# Editing a nanobody against a CYTH domain-containing protein

Target, a CYTH domain-containing protein from the Parcubacteria group: MHHEFEVKILNIDAAKIEEKLKKLGAVKEGDYLYRSCAFDYPGFTLDKQAAWVRVRDEGNKVMMAYKRRLGVKSNKGDDDGTEEVEVEVSDFETTKHFLMKIGMIVKFEQEKKRTRWKKGDVEFDLDTWPKLKTYLEIESASDKKVYEAMSWLGIDKKGAFLCSTTQIYEMNGIRDKDYISMTFDEWVKRGNE

Starting nanobody, numbered sequentially like the target: QVKLQESGGGLVQPGGSLRLSCASSVPFGNAVFMGWYRQAPGKQRELVAGINWEGTRFYADSVKGRFTISRDDAKNTVFLQMNSLTTEDTAVYYCNAFVKEGIRVDTYWGQGTQVTVSS

The two are predicted to dock like this:
Amino acid sequence: MHHEFEVKILNIDAAKIEEKLKKLGAVKEGDYLYRSCAFDYPGFTLDKQAAWVRVRDEGNKVMMAYKRRLGVKSNKGDDDGTEEVEVEVSDFETTKHFLMKIGMIVKFEQEKKRTRWKKGDVEFDLDTWPKLKTYLEIESASDKKVYEAMSWLGIDKKGAFLCSTTQIYEMNGIRDKDYISMTFDEWVKRGNE
Amino acid sequence: QVKLQESGGGLVQPGGSLRLSCASSVPFGNAVFMGWYRQAPGKQRELVAGINWEGTRFYADSVKGRFTISRDDAKNTVFLQMNSLTTEDTAVYYCNAFVKEGIRVDTYWGQGTQVTVSS
Repeated sequence: MHHEFEVKILNIDAAKIEEKLKKLGAVKEGDYLYRSCAFDYPGFTLDKQAAWVRVRDEGNKVMMAYKRRLGVKSNKGDDDGTEEVEVEVSDFETTKHFLMKIGMIVKFEQEKKRTRWKKGDVEFDLDTWPKLKTYLEIESASDKKVYEAMSWLGIDKKGAFLCSTTQIYEMNGIRDKDYISMTFDEWVKRGNE
Repeated sequence: QVKLQESGGGLVQPGGSLRLSCASSVPFGNAVFMGWYRQAPGKQRELVAGINWEGTRFYADSVKGRFTISRDDAKNTVFLQMNSLTTEDTAVYYCNAFVKEGIRVDTYWGQGTQVTVSS
């Protein structure tokens, strides 16, 4: 069984991090614009079933998914009880228009920029969400590898965070669920029709 | 285990003031965010004011200029000074904290304190 461990480093200088990664011999895999759009029907009929449809452009592929939280939930952290049906589609904008033509509406839209670097089995991602400062994610198969990678960058272990992006937005005075759209070009508040 | 206890709620006339306090059973030194939320009957809970680890303060538009958040780490307490209250400010007010324990960020909520603005 493989276990992924990741942490966020919230207060960083992205240019200095990239310089250090180059000196360490890490390889830049690319720069990506992630686009995500969640859909429902008028009256939020899927939401009443604890379900949603999402289309996500991951830079190298576009995925459409139906998701539904199951009614029985474990008290253990390992079982979220989510049903999922997923398919790769050829185009993000065309798929959005398709879903709208069959009567769905946009429930929530969000973007993220990611610059990915790798060194061995360690992944370093510089993530930028709209109106947030760029932060670093470090991911590997074990916590020991992640802490070792932090030391390569001169980052103290105490600087690591295990937190959600929703928490990061709240630490910056922003409630993401107040918005229909949170993109780099514009934000749309819920209730502005 | 962190326990948050709100106090200072009550009945007040429009135009009046109240000061809410939120005391913590453990030091706030590891708090990376502290906030006040409120929930009026039939409405969703909303962020009213927050203060992060850098000392930056945030306010909802509906309270900006009237409410002030502050923290006193020596007393393990966060405050919300509420001035020029209106009936629209009537709600249960909740204290919230994001506390970093090691690398993990845990969220804690108080049980709430009622604020009622009525003539």

All structures and binding changes here are computed predictions, not measurements.

## Mutant 1: G29A and V105I

Do G29A in CDR1 and V105I in CDR3 leave predicted affinity intact?

Result: No, predicted affinity drops, so the starting design remains the incumbent, the best so far. Position 29 makes no lasting contact either way. I105 adds target M171 to its neighbours F161 and C163 but loses the backbone pairing with L162. Binder Y37, N52 and T107 also lose hydrogen bonds.

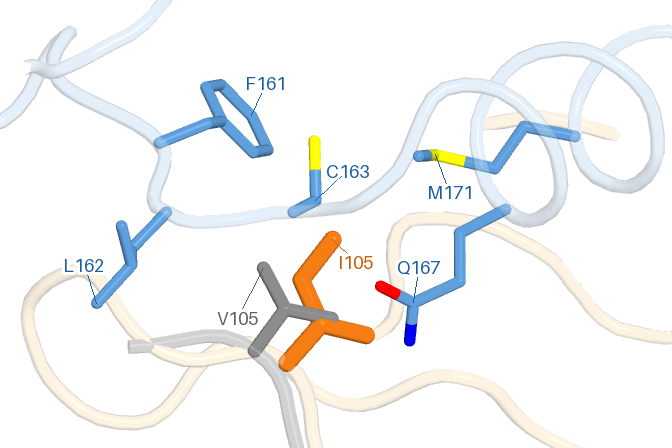
V105I near target F161, L162, C163 and M171, with the old side chain gray, the new orange and the target blue. In every panel, a dashed line is a polar contact in that particular model; the text goes by what most predictions agree on, which may be fewer bonds.

## Mutant 2: F33L and F58V

If F33L in CDR1 and F58V in CDR2 were made, would modelled binding suffer?

Result: Yes, predicted binding suffers badly, and the mutant cannot be placed reliably. Both edits remove rings, which lay against target E170 and M171 (F33) and N172 and G173 (F58).

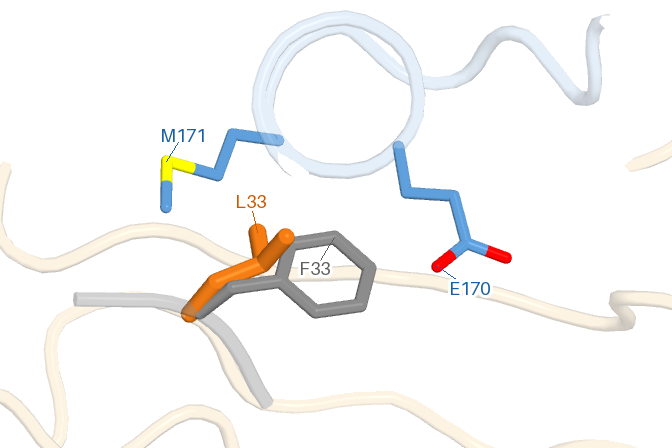
F33L, overlaid on the earlier pose, beside target E170 and M171.

## Mutant 3: F58K

How would F58K alone change predicted engagement with the target?

Result: It weakens modelled engagement. Lysine still reaches target N172 and G173, but binder N52 loses its hydrogen bond to the target M171 backbone. A flexible, charged chain probably covers this loop less well than a flat ring.

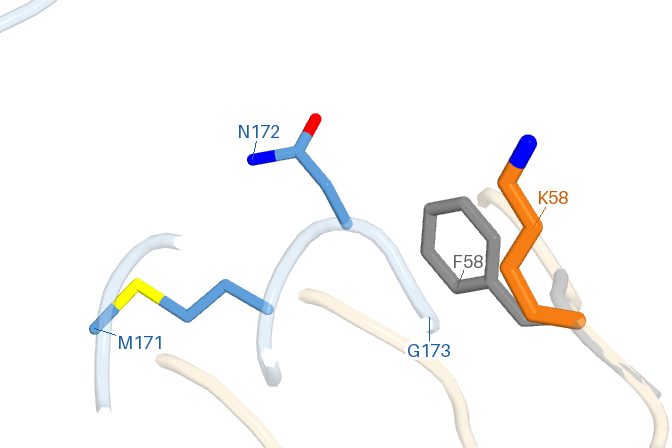
F58K beside target M171, N172 and G173.

## Mutant 4: E54Y

Is the CDR2 mutant E54Y predicted to bind weaker than the incumbent, or stronger?

Result: Weaker, by prediction. E54 had no stable partner, and tyrosine finds target N11. That gain may not offset the hydrogen bond lost between framework Y37 and target E170.

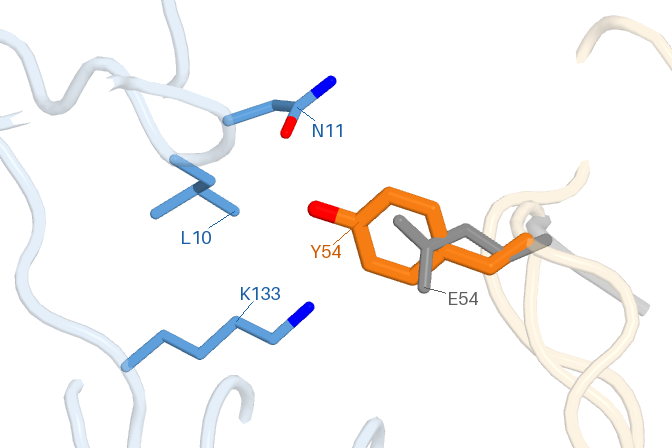
E54Y near target L10, N11 and K133.

## Mutant 5: N52K and K100L

Is the computed effect of N52K in CDR2 and K100L in CDR3 positive, negative or null?

Result: Strongly negative for predicted affinity, with no dependable pose. N52 hydrogen-bonded to the target backbone at M171, and K100 at K158 and A160. Leucine's side chain cannot make such bonds, and lysine may be too long for position 52.

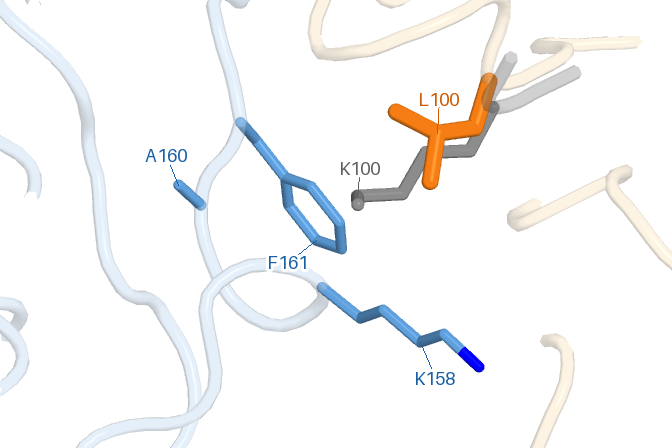
K100L beside target K158, A160 and F161.

## Mutant 6: F98V and V105L

Do the CDR3 edits F98V and V105L preserve predicted affinity?

Result: No, computed affinity falls. The smaller V98 keeps target E170 but gives up Q167 and M171. L105 reaches both, while trading its backbone pairing with target L162 for a hydrogen bond to Q167. Binder Y37 and N52 lose their hydrogen bonds.

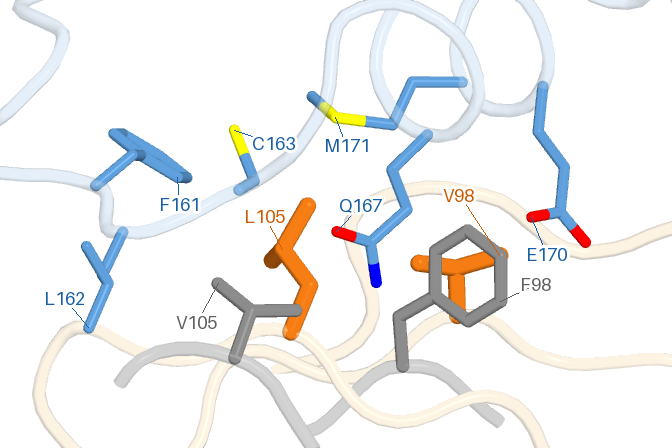
F98V and V105L near target F161, Q167, E170 and M171.

## Mutant 7: V32L and F33A

Would modelled binding suffer from V32L and F33A in CDR1?

Result: No, predicted binding improves, making this the incumbent. L32 retains target F161 and M171, while A33 keeps only M171. Binder W53 gains target I168 and N172, N52 moves its hydrogen bond to N172, and Y37 loses its bond to E170. Removing the ring may let CDR2 settle closer, though neither edit is tested alone.

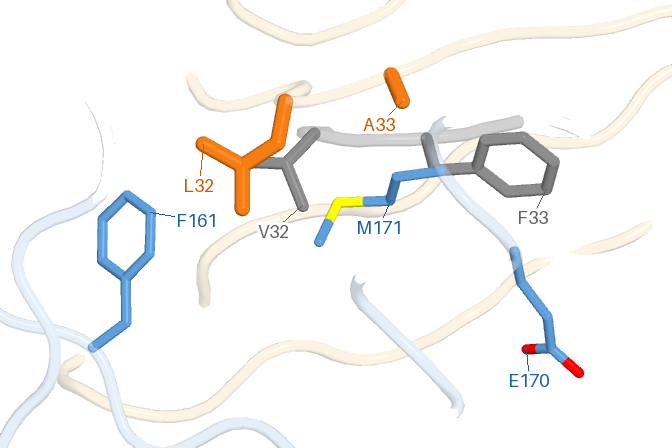
V32L and F33A beside target F161, E170 and M171.

## Mutant 8: F58L and F98H

How would F58L and F98H alter computed engagement?

Result: They greatly weaken predicted engagement, and the pose becomes uncertain. F58 covered target M171 through G173, and F98 met E170 and M171. Losing one ring and making the other polar plausibly undermines both patches.

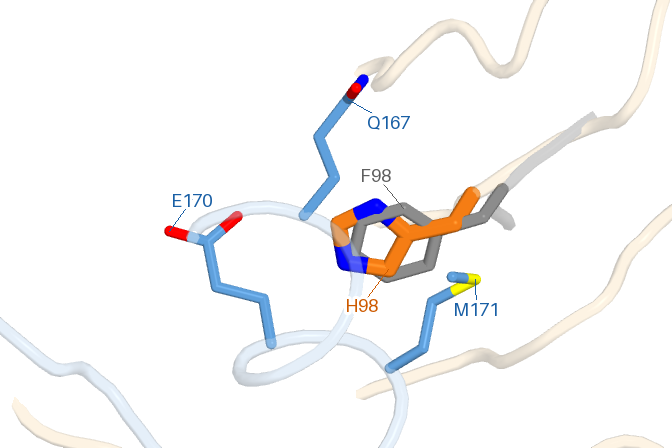
F98H near target Q167, E170 and M171.

## Mutant 9: L32V and V105F

Is a mutant with L32V and V105F expected to bind weaker or stronger?

Result: Most likely weaker, as predicted by the model. V32 has the same target partners as L32. F105 spreads from target C163 onto F161, Q167 and M171, but its backbone no longer hydrogen-bonds to Q167, so the ring may be too bulky.

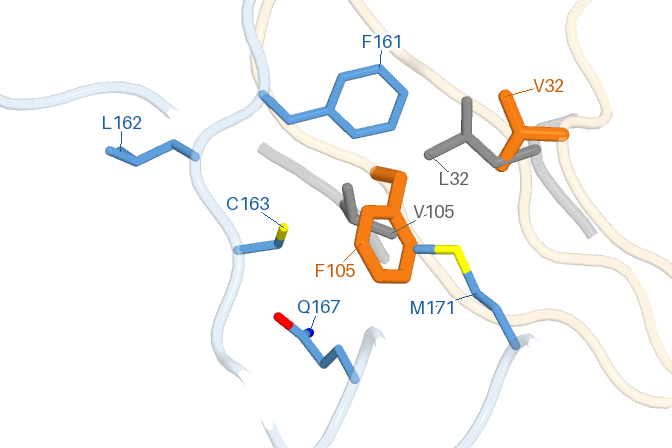
V105F and L32V near target F161, C163, Q167 and M171.

## Mutant 10: E54P and F98I

What effect do E54P and F98I have on modelled affinity?

Result: Roughly null in the prediction, so the incumbent stays. Proline removes the salt bridge that E54 now makes with target K133, while I98 keeps E170 and M171. Binder W53 loses contacts and N52 and V105 gain some, perhaps evening things out.

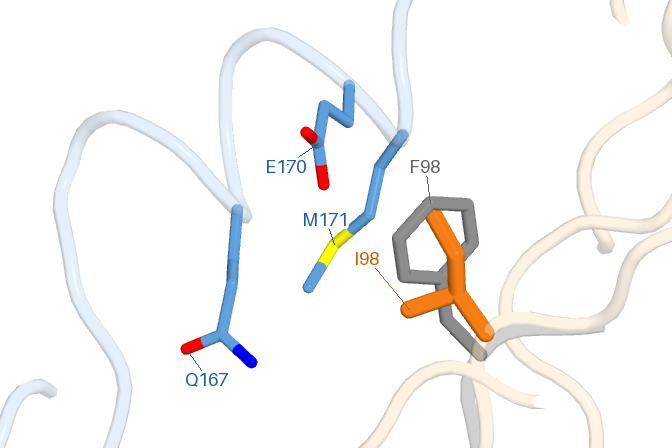
F98I near target Q167, E170 and M171.

## Mutant 11: E54D and F58K

Do E54D and F58K leave computed affinity intact?

Result: No, predicted affinity plunges, and no trustworthy pose emerges. Aspartate shortens the acid that paired with target K133, and lysine replaces the ring over M171 through G173, an edit already unfavorable alone.

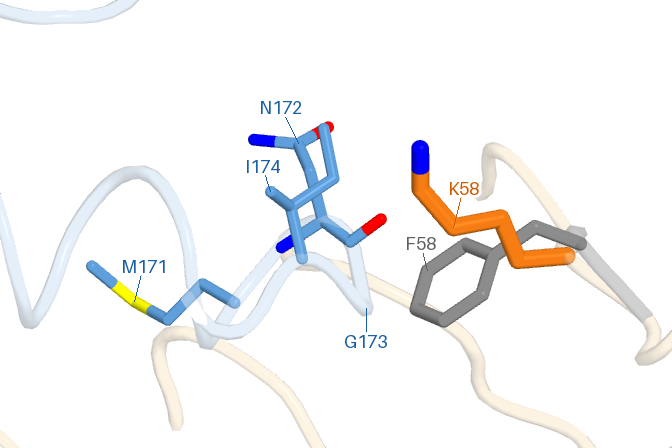
F58K, overlaid on the earlier pose, beside target M171 through I174.

## Mutant 12: I103L

If I103L were made in CDR3, would predicted binding suffer?

Result: No, modelled binding improves, and this becomes the incumbent. Leucine keeps the backbone pairing with target L162 and exchanges F5 and F161 for A160, while binder V105 picks up F161. Moving the side chain's branch outward may ease the fit.

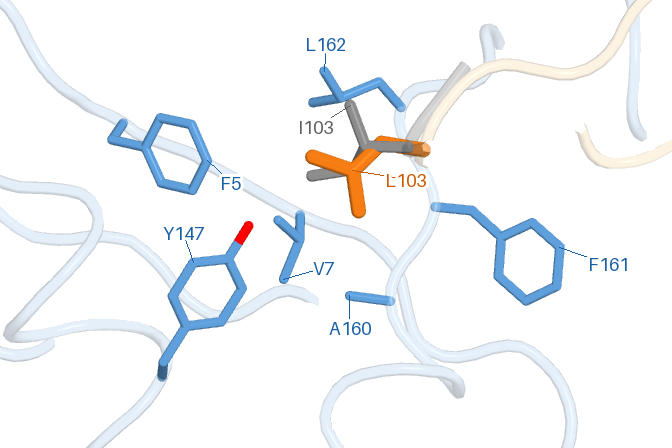
I103L near target F5, A160, F161 and L162.

## Mutant 13: A33V and F58V

How would A33V and F58V change predicted engagement?

Result: They sharply weaken computed engagement. V33 still touches target M171, but V58 seems too short to hold any of M171 through G173. Binder N52 loses its hydrogen bond, and W53 leaves target L10 and I168.

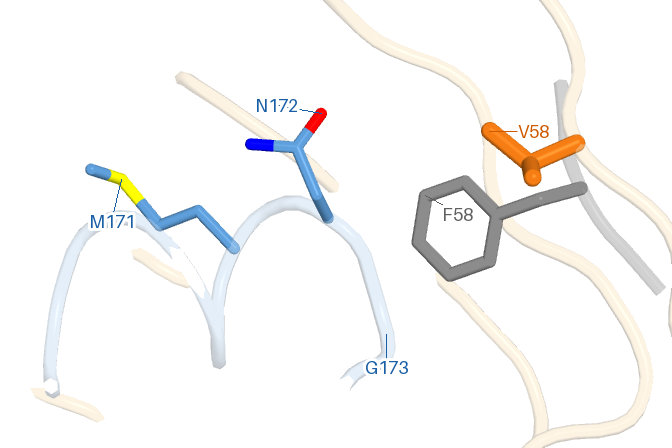
F58V beside target M171, N172 and G173.

## Mutant 14: E54P and V105L

Is a mutant with E54P and V105L predicted to bind weaker than the incumbent, or stronger?

Result: Weaker, as modelled. P54 touches target K133 but cannot form the salt bridge. L105 gains side-chain contact with target Q167 and M171 and leaves F161. Either loss could matter.

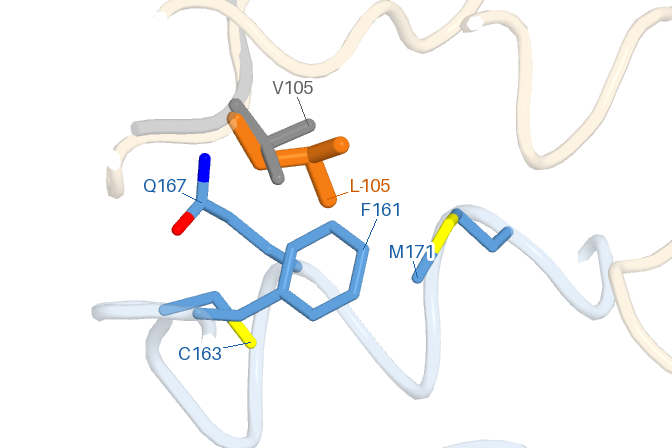
V105L near target F161, C163, Q167 and M171.

## Mutant 15: F98V and R104G

Is the modelled effect of F98V and R104G in CDR3 positive, negative or null?

Result: Negative for predicted affinity. Position 104 only grazes target L162 either way. V98 again loses target M171, suggesting insufficient reach, and binder W53 slips off I168, M171 and N172.

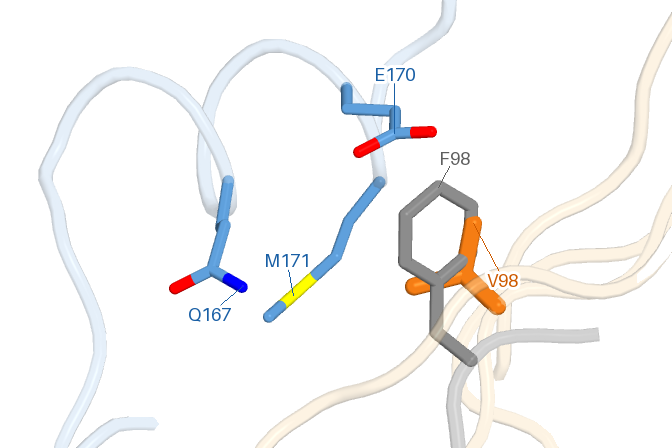
F98V near target Q167, E170 and M171.

## Mutant 16: E54D and F58L

Do E54D and F58L leave predicted affinity intact?

Result: No, expected affinity drops steeply. D54 preserves the salt bridge to target K133, but L58 holds only N172, losing M171 and G173. Leucine apparently lacks the ring's breadth, though aspartate may contribute.

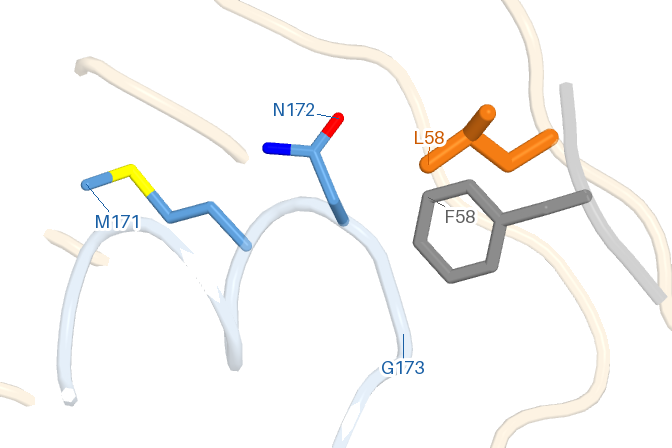
F58L beside target M171, N172 and G173.

## Mutant 17: A33L and E54D

Would computed binding suffer with A33L and E54D?

Result: Yes, severely, according to the prediction. D54 still pairs with target K133, while L33 merely brushes E170 and M171. Binder N52 and W53 both lose their hold on target N172, perhaps because the larger L33 or shorter D54 displaces CDR2.

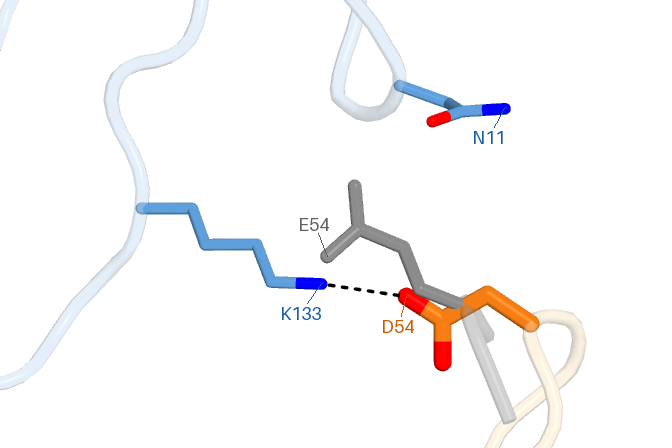
E54D near target N11 and K133.

## Mutant 18: W53M and V105I

How would W53M in CDR2 and V105I in CDR3 change modelled engagement?

Result: They strengthen predicted engagement, giving a new incumbent. M53 keeps target L10 and M171 but releases I168 and N172, and E54 loses its salt bridge. I105 adds target M171 while retaining F161, C163 and the backbone hydrogen bond to Q167. Snugger hydrophobic packing may explain the gain, but V105I also appeared in mutant 1, where predicted affinity fell, and neither edit is isolated.

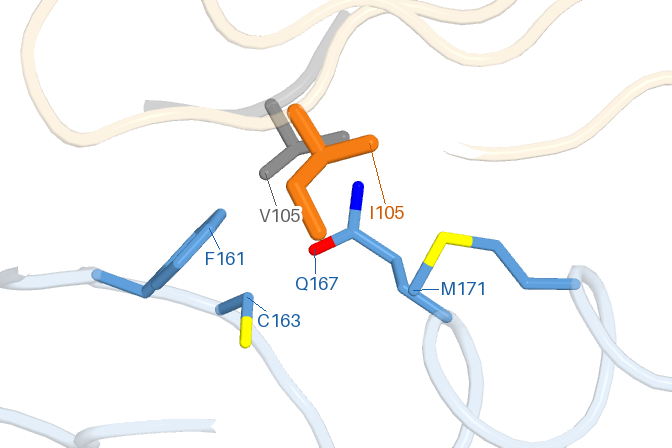
V105I near target F161, C163, Q167 and M171.

## What the predictions favor

Mutant 18 is the best overall, with a confidently modelled interface and far better predicted binding than the start. It carries V32L, F33A, W53M, I103L and V105I.

Final design: QVKLQESGGGLVQPGGSLRLSCASSVPFGNALAMGWYRQAPGKQRELVAGINMEGTRFYADSVKGRFTISRDDAKNTVFLQMNSLTTEDTAVYYCNAFVKEGLRIDTYWGQGTQVTVSS

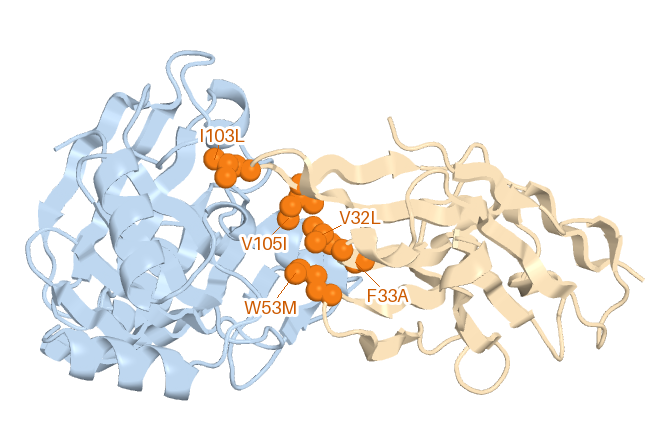
The final complex, with the target pale blue, the binder pale orange and changed side chains as orange spheres.

The predictions favor a hydrophobic cluster around target F161 and M171, built from binder L32, M53, F98 and I105, with a small alanine at 33. Position 98 seems to need enough reach for M171, which isoleucine has and valine lacks. Binder F58 should remain a ring over target N172 and G173, since every mutant replacing it fares worse.

Leucine is preferred at binder 103, whose backbone pairs with target L162. Keep the polar anchors: binder N52 to target N172, K100 to the K158 and A160 backbone, and the backbone of framework R45 to R175. The salt bridge to target K133 appears dispensable.

The predictions disfavor enlarging binder position 33, aspartate at 54, valine at 98, and leucine or phenylalanine at 105, though these cautions all come from paired edits.